The target is 5-hydroxyisourate hydrolase, an enzyme of uric acid breakdown. The site considered here spans several strands and their neighbouring loops, including the tail of the chain.

Target sequence: MTQVVTISTHVLNTATGKPQKGVPVKLEVLTGNGSTWDQVSAESIETNSDGRIDSPFKHTLAVNENTATFRLRFETKDASVFYPYVEIVFVVQRTTGEDKQHLHIPLLLSPYAYSTYRGS

The binder is an antibody Fv with a heavy chain (HC) and a light chain (LC), each numbered sequentially. Residues with no chain label belong to the target.

Starting design: VH: EVQLVESGAEVKKPGSSVKVSCKASGDSLRLNGISWVRQAPGQGLEWMGGIFPILDEINYAQKFQGRVTITADESTSTAYMELSSLRSEDTAVYYCARRPLFDYERGGFALYLDVWGQGTTVTVSS VL: QSALTQPASVSGSLGQSVTISCTGSSSYNIGSRSVSWYQQHPGKAPNLMIYDSNRASGVSNRFSGSKSGNTASLTISGLQAEDEADYYCSSGPLFSPWVFGGGTKLTVL

Folding the sequences together gives this model.
Amino acid sequence: MTQVVTISTHVLNTATGKPQKGVPVKLEVLTGNGSTWDQVSAESIETNSDGRIDSPFKHTLAVNENTATFRLRFETKDASVFYPYVEIVFVVQRTTGEDKQHLHIPLLLSPYAYSTYRGS
Amino acid sequence: EVQLVESGAEVKKPGSSVKVSCKASGDSLRLNGISWVRQAPGQGLEWMGGIFPILDEINYAQKFQGRVTITADESTSTAYMELSSLRSEDTAVYYCARRPLFDYERGGFALYLDVWGQGTTVTVSS
Amino acid sequence: QSALTQPASVSGSLGQSVTISCTGSSSYNIGSRSVSWYQQHPGKAPNLMIYDSNRASGVSNRFSGSKSGNTASLTISGLQAEDEADYYCSSGPLFSPWVFGGGTKLTVL
Repeated sequence: MTQVVTISTHVLNTATGKPQKGVPVKLEVLTGNGSTWDQVSAESIETNSDGRIDSPFKHTLAVNENTATFRLRFETKDASVFYPYVEIVFVVQRTTGEDKQHLHIPLLLSPYAYSTYRGS
Repeated sequence: EVQLVESGAEVKKPGSSVKVSCKASGDSLRLNGISWVRQAPGQGLEWMGGIFPILDEINYAQKFQGRVTITADESTSTAYMELSSLRSEDTAVYYCARRPLFDYERGGFALYLDVWGQGTTVTVSS
Repeated sequence: QSALTQPASVSGSLGQSVTISCTGSSSYNIGSRSVSWYQQHPGKAPNLMIYDSNRASGVSNRFSGSKSGNTASLTISGLQAEDEADYYCSSGPLFSPWVFGGGTKLTVL
């Protein structure tokens, strides 16, 4: 049974408490025996006025794939002098008996620090 | 400095609902959240749930799932907790407490409640 | 809600030290989690005292926090009369579920 994984995100400025509009975001998946990053979407998606992407990224786990390793890349040069981009790498494990799974992986961006967390 | 001021005491009948407000001054609640904690007479503290408005994260303790609704109005810096289907065992003092999102001095998420409201006494009796 | 266990009461004499423990259950391990401590005087709201090993702003250096394995400890040295209060530990992930210990009544003799 294949499983569709959807991934959403949110970019916030933690110094102001405001969303970060206009940040290009892309999702990549690790392939090629752990050495190659393939784009999950054809183009980057920019964050909207709420700092979110309008549609989540989608990737399908094949029948015998138990995990996939993803990389979110945020192009932050216009939002941050110090961080021209941020990359967040994470592993998703297949949820047994389900045909779909969703993860929310936000970027909290400040002048000299950033954080991420797995949202609800 | 940050202060949290809660609405006044309430006397309610079983089966009704109560909505307690928590107004923040000195903090817009833009990045920081609010947790709700209650304390029945002679008992300990019990976490009910919390909200981080800018994150759209609202979480409830399992015990209260289905009876509690937590909301916030960022324009007035006010959080609300509504508890429905009240019973006598819901008689308690209801506190709101500020949950900072980030501890800039330590470099990480804040996992503590740093500012507390004065408490709202809710009495449920026939 | 049996996730954190505290002694129901502890006592100490003026000028002495006491330690209040907070132990996670087998299903709620606090070894890798943050623990915070709150003081509550009768009729008053709780007040943050300690988060992990850090003192909250304005808290006397007589208060300290530590953790070893699945047990966190609040230590109060040089006991004063105003230290007589209820003390609660708390732990939780970023969002849910947060829990409080059952509370410890400190009596200063």

Every structure and every verdict on binding here comes from computation, not experiment. Each round applies swaps to the template, the best design so far.

Round 1 makes HC L55K, putting a charge in CDR-H2. The starting design has no reliable placement on the target, so the leucine's partners are unknown. The variant ranks lower. It too lacks a dependable pose, leaving no contacts to explain the result.

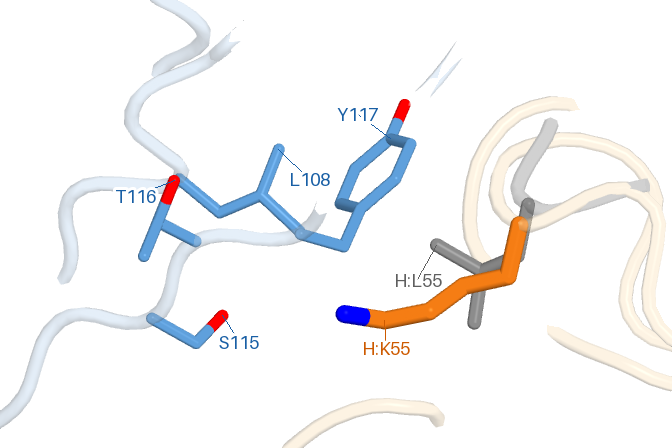
HC L55K near target L108, S115, T116 and Y117, with the old binder laid onto the new pose, the old side chain gray, the new orange and target residues blue. Here and below, any dashes link polar atoms that lie close in one sampled model; the description keeps to bonds found in a majority of the models.

Round 2 tries HC L55W, a bulky aromatic in place of the same leucine. Predicted binding is reduced. The placement remains uncertain, and the leucine stays.

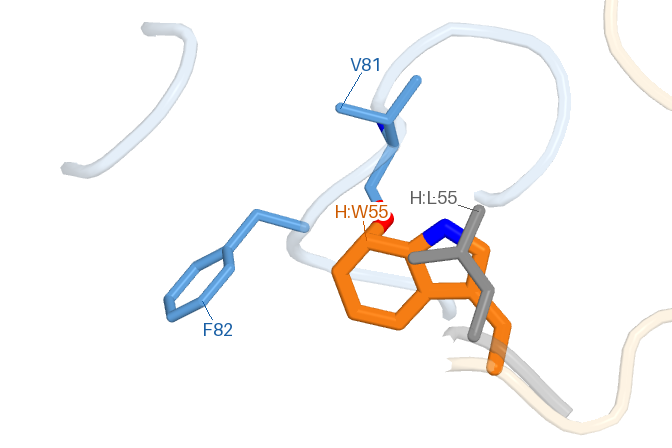
HC L55W near target V81 and F82, with the old binder laid onto the new pose.

Round 3 makes LC F95L in CDR-L3, replacing a ring whose contacts are likewise undefined. The modelled interface improves, and this becomes the template. The antibody now has a credible pose, with LC L95 against Y117 and G119. The smaller, more flexible side chain may fit the target's tail more easily.

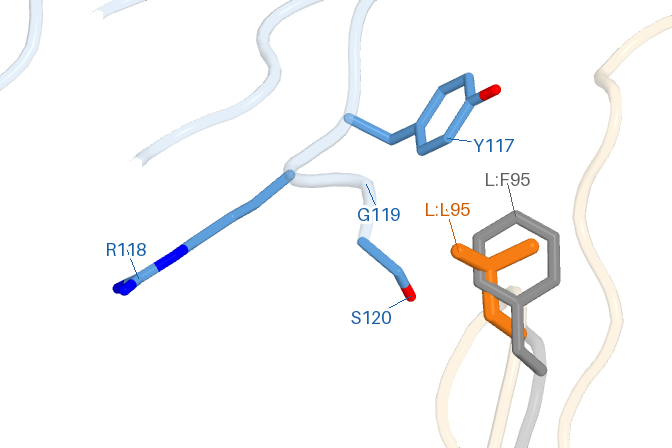
LC F95L beside target Y117, R118, G119 and S120.

Round 4 combines HC R30Q+F102L+Y104P+F109A. In CDR-H1, HC R30 rests on G17, near the like charge of K18. In CDR-H3, HC F102 meets T14 and L108, HC Y104 hydrogen-bonds to the T14 backbone, and HC F109 covers L108, S115, T116 and Y117. The variant scores far below the template. Its pose is undefined, plausibly because removing three rings strips away much of the packing surface.

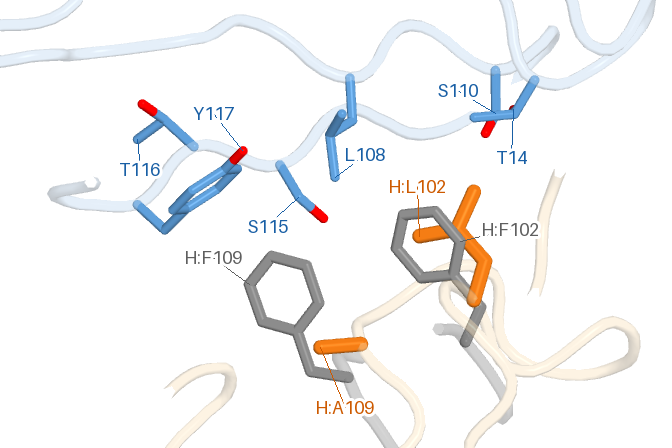
HC F102L+F109A with target T14, L108, S115 and Y117.

Round 5 tests HC L31D, at a CDR-H1 leucine lying against G17. Predicted binding is greatly reduced, and no settled pose remains. A carboxylate is costly to take out of water, and glycine offers no countercharge, which may explain the loss.

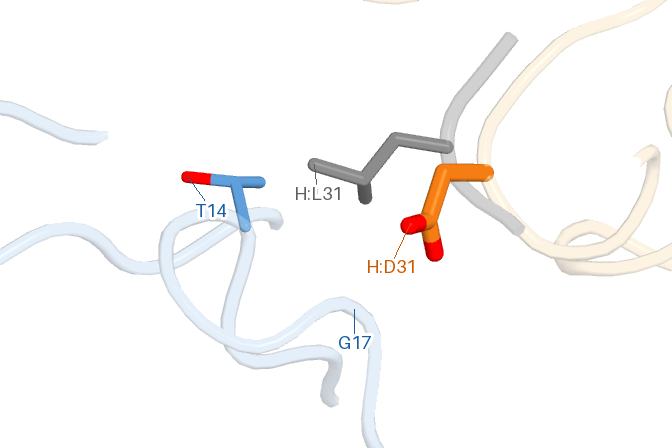
HC L31D beside target T14 and G17.

Round 6 joins HC L31G+F102R+Y104F to LC L94E. The old HC residues contact G17, T14 and L108, while LC L94 leans on Y117. The result is far inferior by the score and cannot be placed reliably. Two charges arrive where nonpolar groups had packed, a likely penalty, though no swap is isolated.

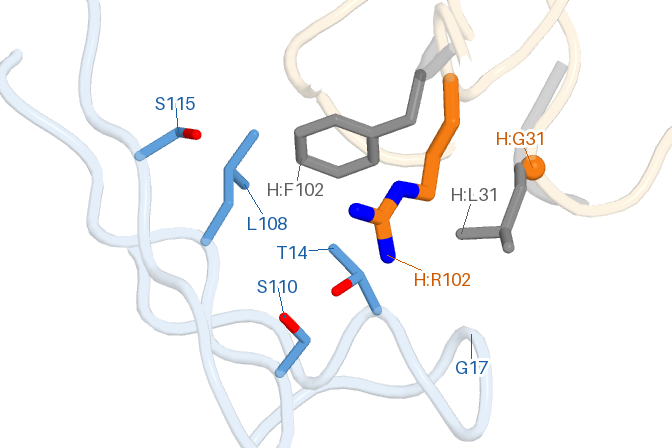
HC L31G+F102R near target T14, G17 and L108, with the variant laid onto the earlier pose.

Round 7 makes HC L31T+L55D+D56T+Y104R. Besides the contacts with G17 and the T14 backbone, this involves HC L55, which sits on Y117, and HC D56, which forms a salt bridge with R52. The modelled interface deteriorates sharply, leaving the pose in doubt. Giving up both hydrophobic packing and a charge pair probably contributes.

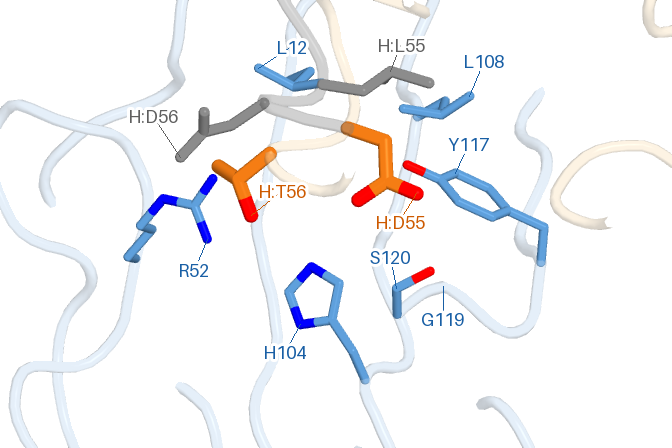
HC L55D+D56T near target L12, R52 and Y117, with the variant laid onto the earlier pose.

Round 8 pairs HC L31I+L55I+Y112F with LC L95F. HC L31 touches G17, HC L55 touches Y117, LC L95 meets Y117 and G119, and HC Y112 has no lasting partner. The variant ranks far lower and loses its defined placement. Reversing round 3 is a natural suspect, although the isoleucines, branched close to the backbone, may also fit poorly.

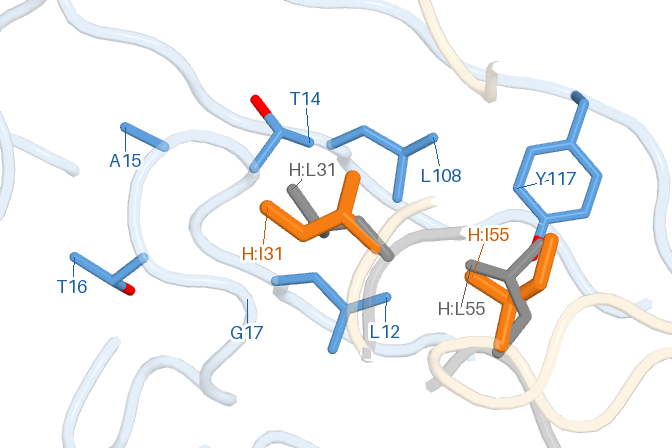
HC L31I+L55I with target L12, G17, L108 and Y117.

Round 9 applies HC R30E+L31Y+E57Y+F102N. The first two positions adjoin G17, HC E57 hydrogen-bonds to both backbone and side chain of S120, and HC F102 lies on T14 and L108. The design is inferior by the score, with no trustworthy pose. Any benefit from an acid near K18 is presumably outweighed by the other changes.

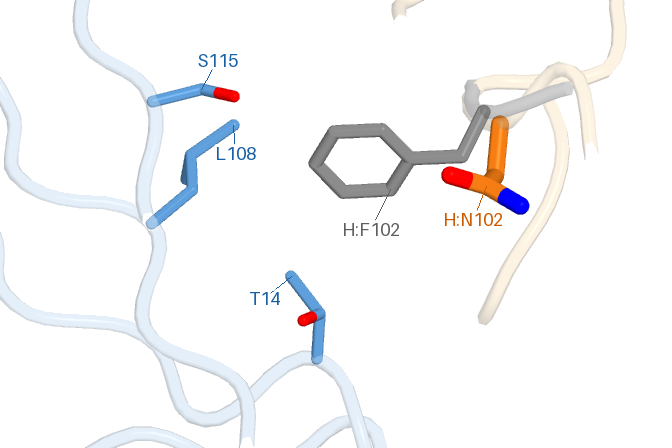
HC F102N near target T14, L108 and S115, with the variant laid onto the earlier pose.

Round 10 makes HC R30Q+E57R+N59D+F102W, revisiting three of those positions and adding HC N59, which grazes S120. Predicted binding is much reduced, and the placement becomes uncertain. Since S120 ends the chain, its hydrogen-bonding groups are closely clustered, and changing both neighbours may disturb their fit; the larger tryptophan could also be responsible.

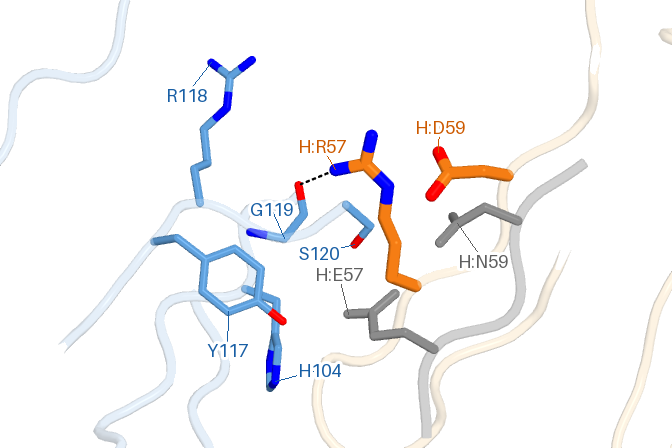
HC E57R+N59D with target Y117, R118, G119 and S120.

Round 11 combines HC I54L+L55M+L113F with LC I30L. HC I54 lies against L12 and G17, and HC L55 against Y117; the other two make no consistent contact. The variant scores far above the template and replaces it. HC L54 now also reaches K18, HC M55 adds L12, and HC E57 gains Y117, while HC F109 lets go of T16. Reshaped hydrophobic side chains in CDR-H2 probably follow the surface more closely, though indirect effects from the other swaps cannot be excluded.

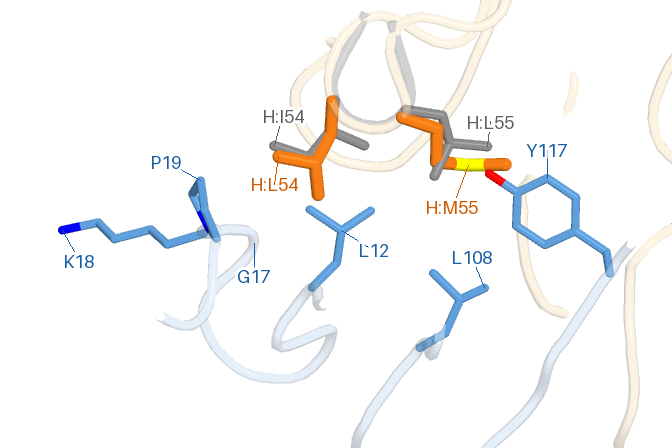
HC I54L+L55M with target L12, G17, K18 and Y117.

Round 12 brings HC R30G+M55L+D56W and LC L95E. In this template HC R30 hydrogen-bonds to the G17 backbone, HC M55 spans L12 and Y117, HC D56 pairs with R52, and LC L95 touches Y117. The design ranks far lower. No clear pose survives, perhaps because the salt bridge is removed while a charge replaces packing beside Y117.

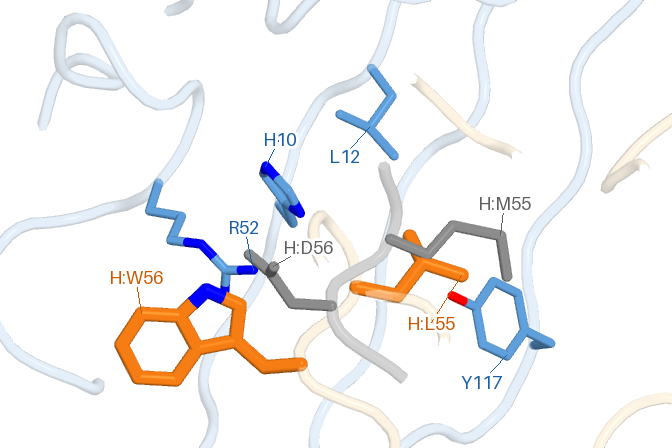
HC M55L+D56W with target H10, L12, R52 and Y117.

Round 13 makes HC L54F+Y104P. The leucine contacts L12, G17 and K18, while the tyrosine now only brushes T14. The pair is superior by the score and is carried forward. HC F54 keeps those three partners and adds N13 and T14, whereas HC P104 has no persistent contact. HC M55 picks up L108 as HC F102 loses it, and HC E57 stops packing against S120 but retains its hydrogen bonds. The ring's broader coverage is the likeliest gain, although proline may also help by stiffening CDR-H3.

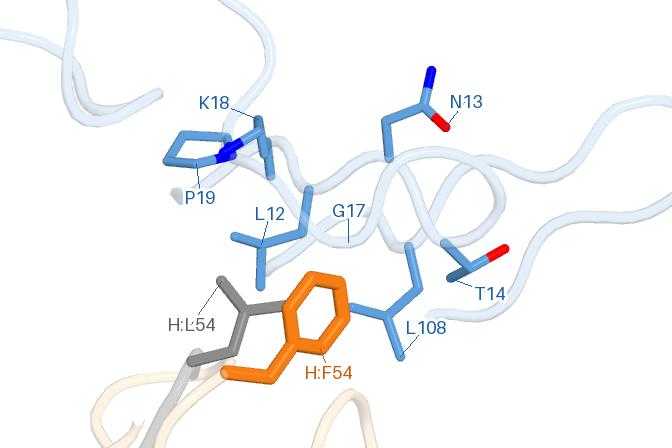
HC L54F with target L12, N13, T14, G17 and K18.

Round 14 tests HC L31I+F54I+M55L+Y112F. HC L31 skims T14 and G17, HC F54 and HC M55 hold the contacts just described, and HC Y112 has no steady partner. The modelled interface deteriorates markedly. HC I31 rests on G17, but HC I54 keeps only L12 and G17, HC L55 misses L12, and a hydrogen bond from HC N59 to S120 disappears. Thinner CDR-H2 packing is a reasonable explanation, consistent with rounds 11 and 13.

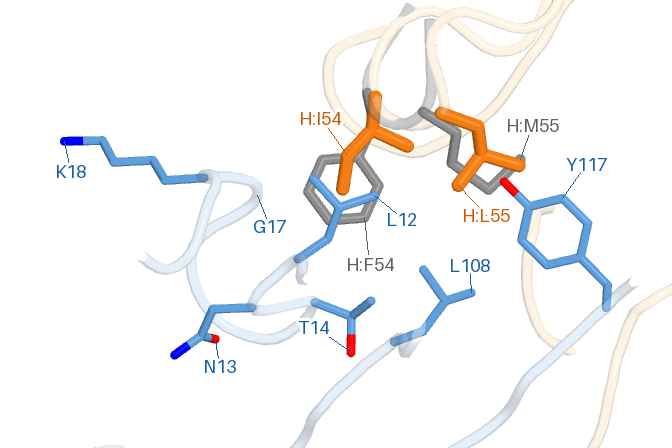
HC F54I+M55L with target L12, N13, T14, G17, K18, L108 and Y117.

Round 15 makes HC D56T alone, at the aspartate paired with R52. It scores below the template. Threonine still hydrogen-bonds to R52, which suggests that the charge supplies something a neutral hydroxyl cannot.

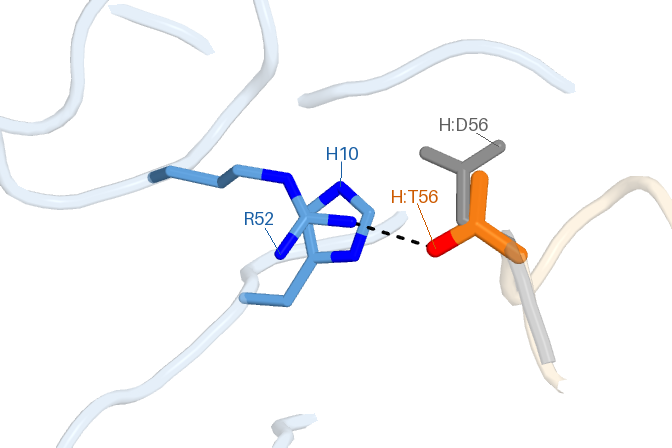
HC D56T beside target H10 and R52.

Round 16 applies HC L31F+F102L, where the leucine lightly touches T14 and G17 and the phenylalanine presses on T14. Predicted binding is strongly reduced. HC F31 settles against T14 and G17, but HC L102 merely grazes S115. A ring added in CDR-H1 apparently does not make up for one taken from CDR-H3, though either swap could be at fault.

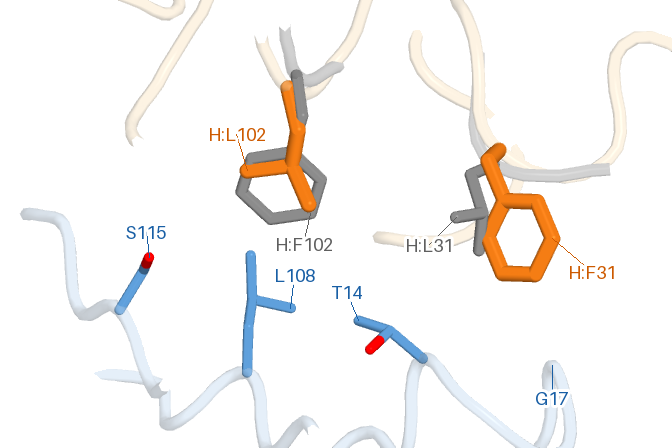
HC L31F+F102L with target T14, G17, L108 and S115.

Round 17 makes HC L31N+E57L, changing that same leucine and the glutamate hydrogen-bonded to S120. The variant ranks far below the template. The antibody shifts, with HC N31 on G17 and HC L57 on Y117. HC L101 gains T14 and HC F102 gains A15, but HC F54 trades T14 and G17 for P19, and the R52 salt bridge breaks. The bonds to S120 may help hold CDR-H2 in register, although the asparagine's share is unresolved.

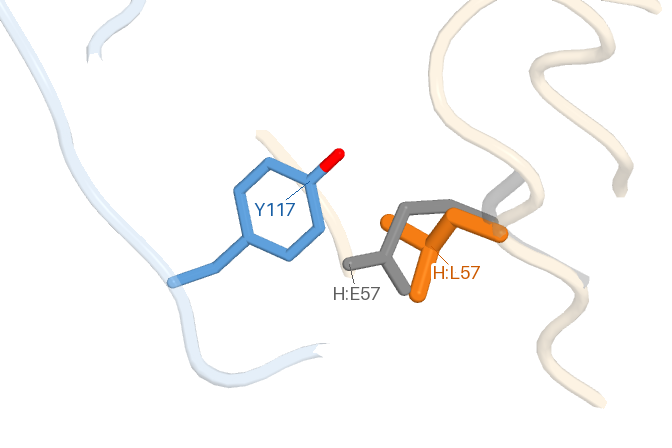
HC E57L beside target Y117, with the old binder laid onto the new pose.

The best design is the template from round 13, carrying HC I54F+L55M+Y104P+L113F and LC I30L+F95L. It ranks far higher than the start, and its interface is predicted with confidence.

Final design: VH: EVQLVESGAEVKKPGSSVKVSCKASGDSLRLNGISWVRQAPGQGLEWMGGIFPFMDEINYAQKFQGRVTITADESTSTAYMELSSLRSEDTAVYYCARRPLFDPERGGFALYFDVWGQGTTVTVSS VL: QSALTQPASVSGSLGQSVTISCTGSSSYNLGSRSVSWYQQHPGKAPNLMIYDSNRASGVSNRFSGSKSGNTASLTISGLQAEDEADYYCSSGPLLSPWVFGGGTKLTVL

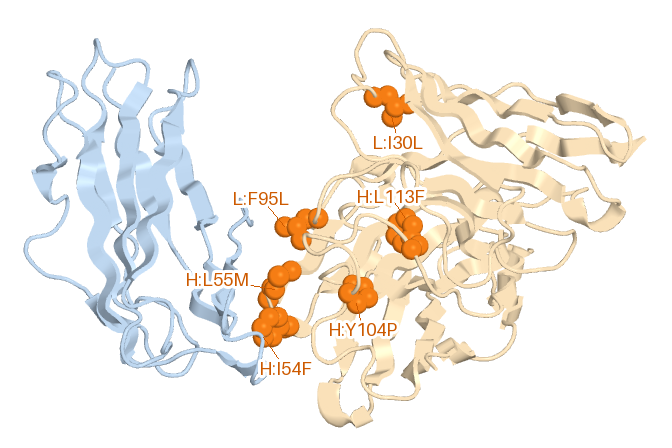
The final complex, with the target pale blue, the binder pale orange and side chains that differ from the start as orange spheres.

Against this target, the predictions favor close hydrophobic packing bordered by specific polar bonds. CDR-H2 carries much of it: an aromatic ring at HC 54 over L12, N13, T14, G17 and K18, a flexible methionine at HC 55 across L12, L108 and Y117, an acid at HC 56 for R52, and hydrogen-bonding side chains at HC 57 and HC 59 for S120. Phenylalanine at HC 102 covers T14, and another at HC 109 covers L108, S115 and Y117, while leucines at LC 94 and LC 95 meet Y117.

Single swaps support leucine over phenylalanine at LC 95, aspartate over threonine at HC 56, and leucine over aspartate at HC 31; the other preferences rest mainly on contacts and combined swaps. The predictions argue against putting charges at the nonpolar contacts, shrinking the rings at HC 54, HC 102 and HC 109, or trading the bonds to R52 and S120 for extra hydrophobic bulk.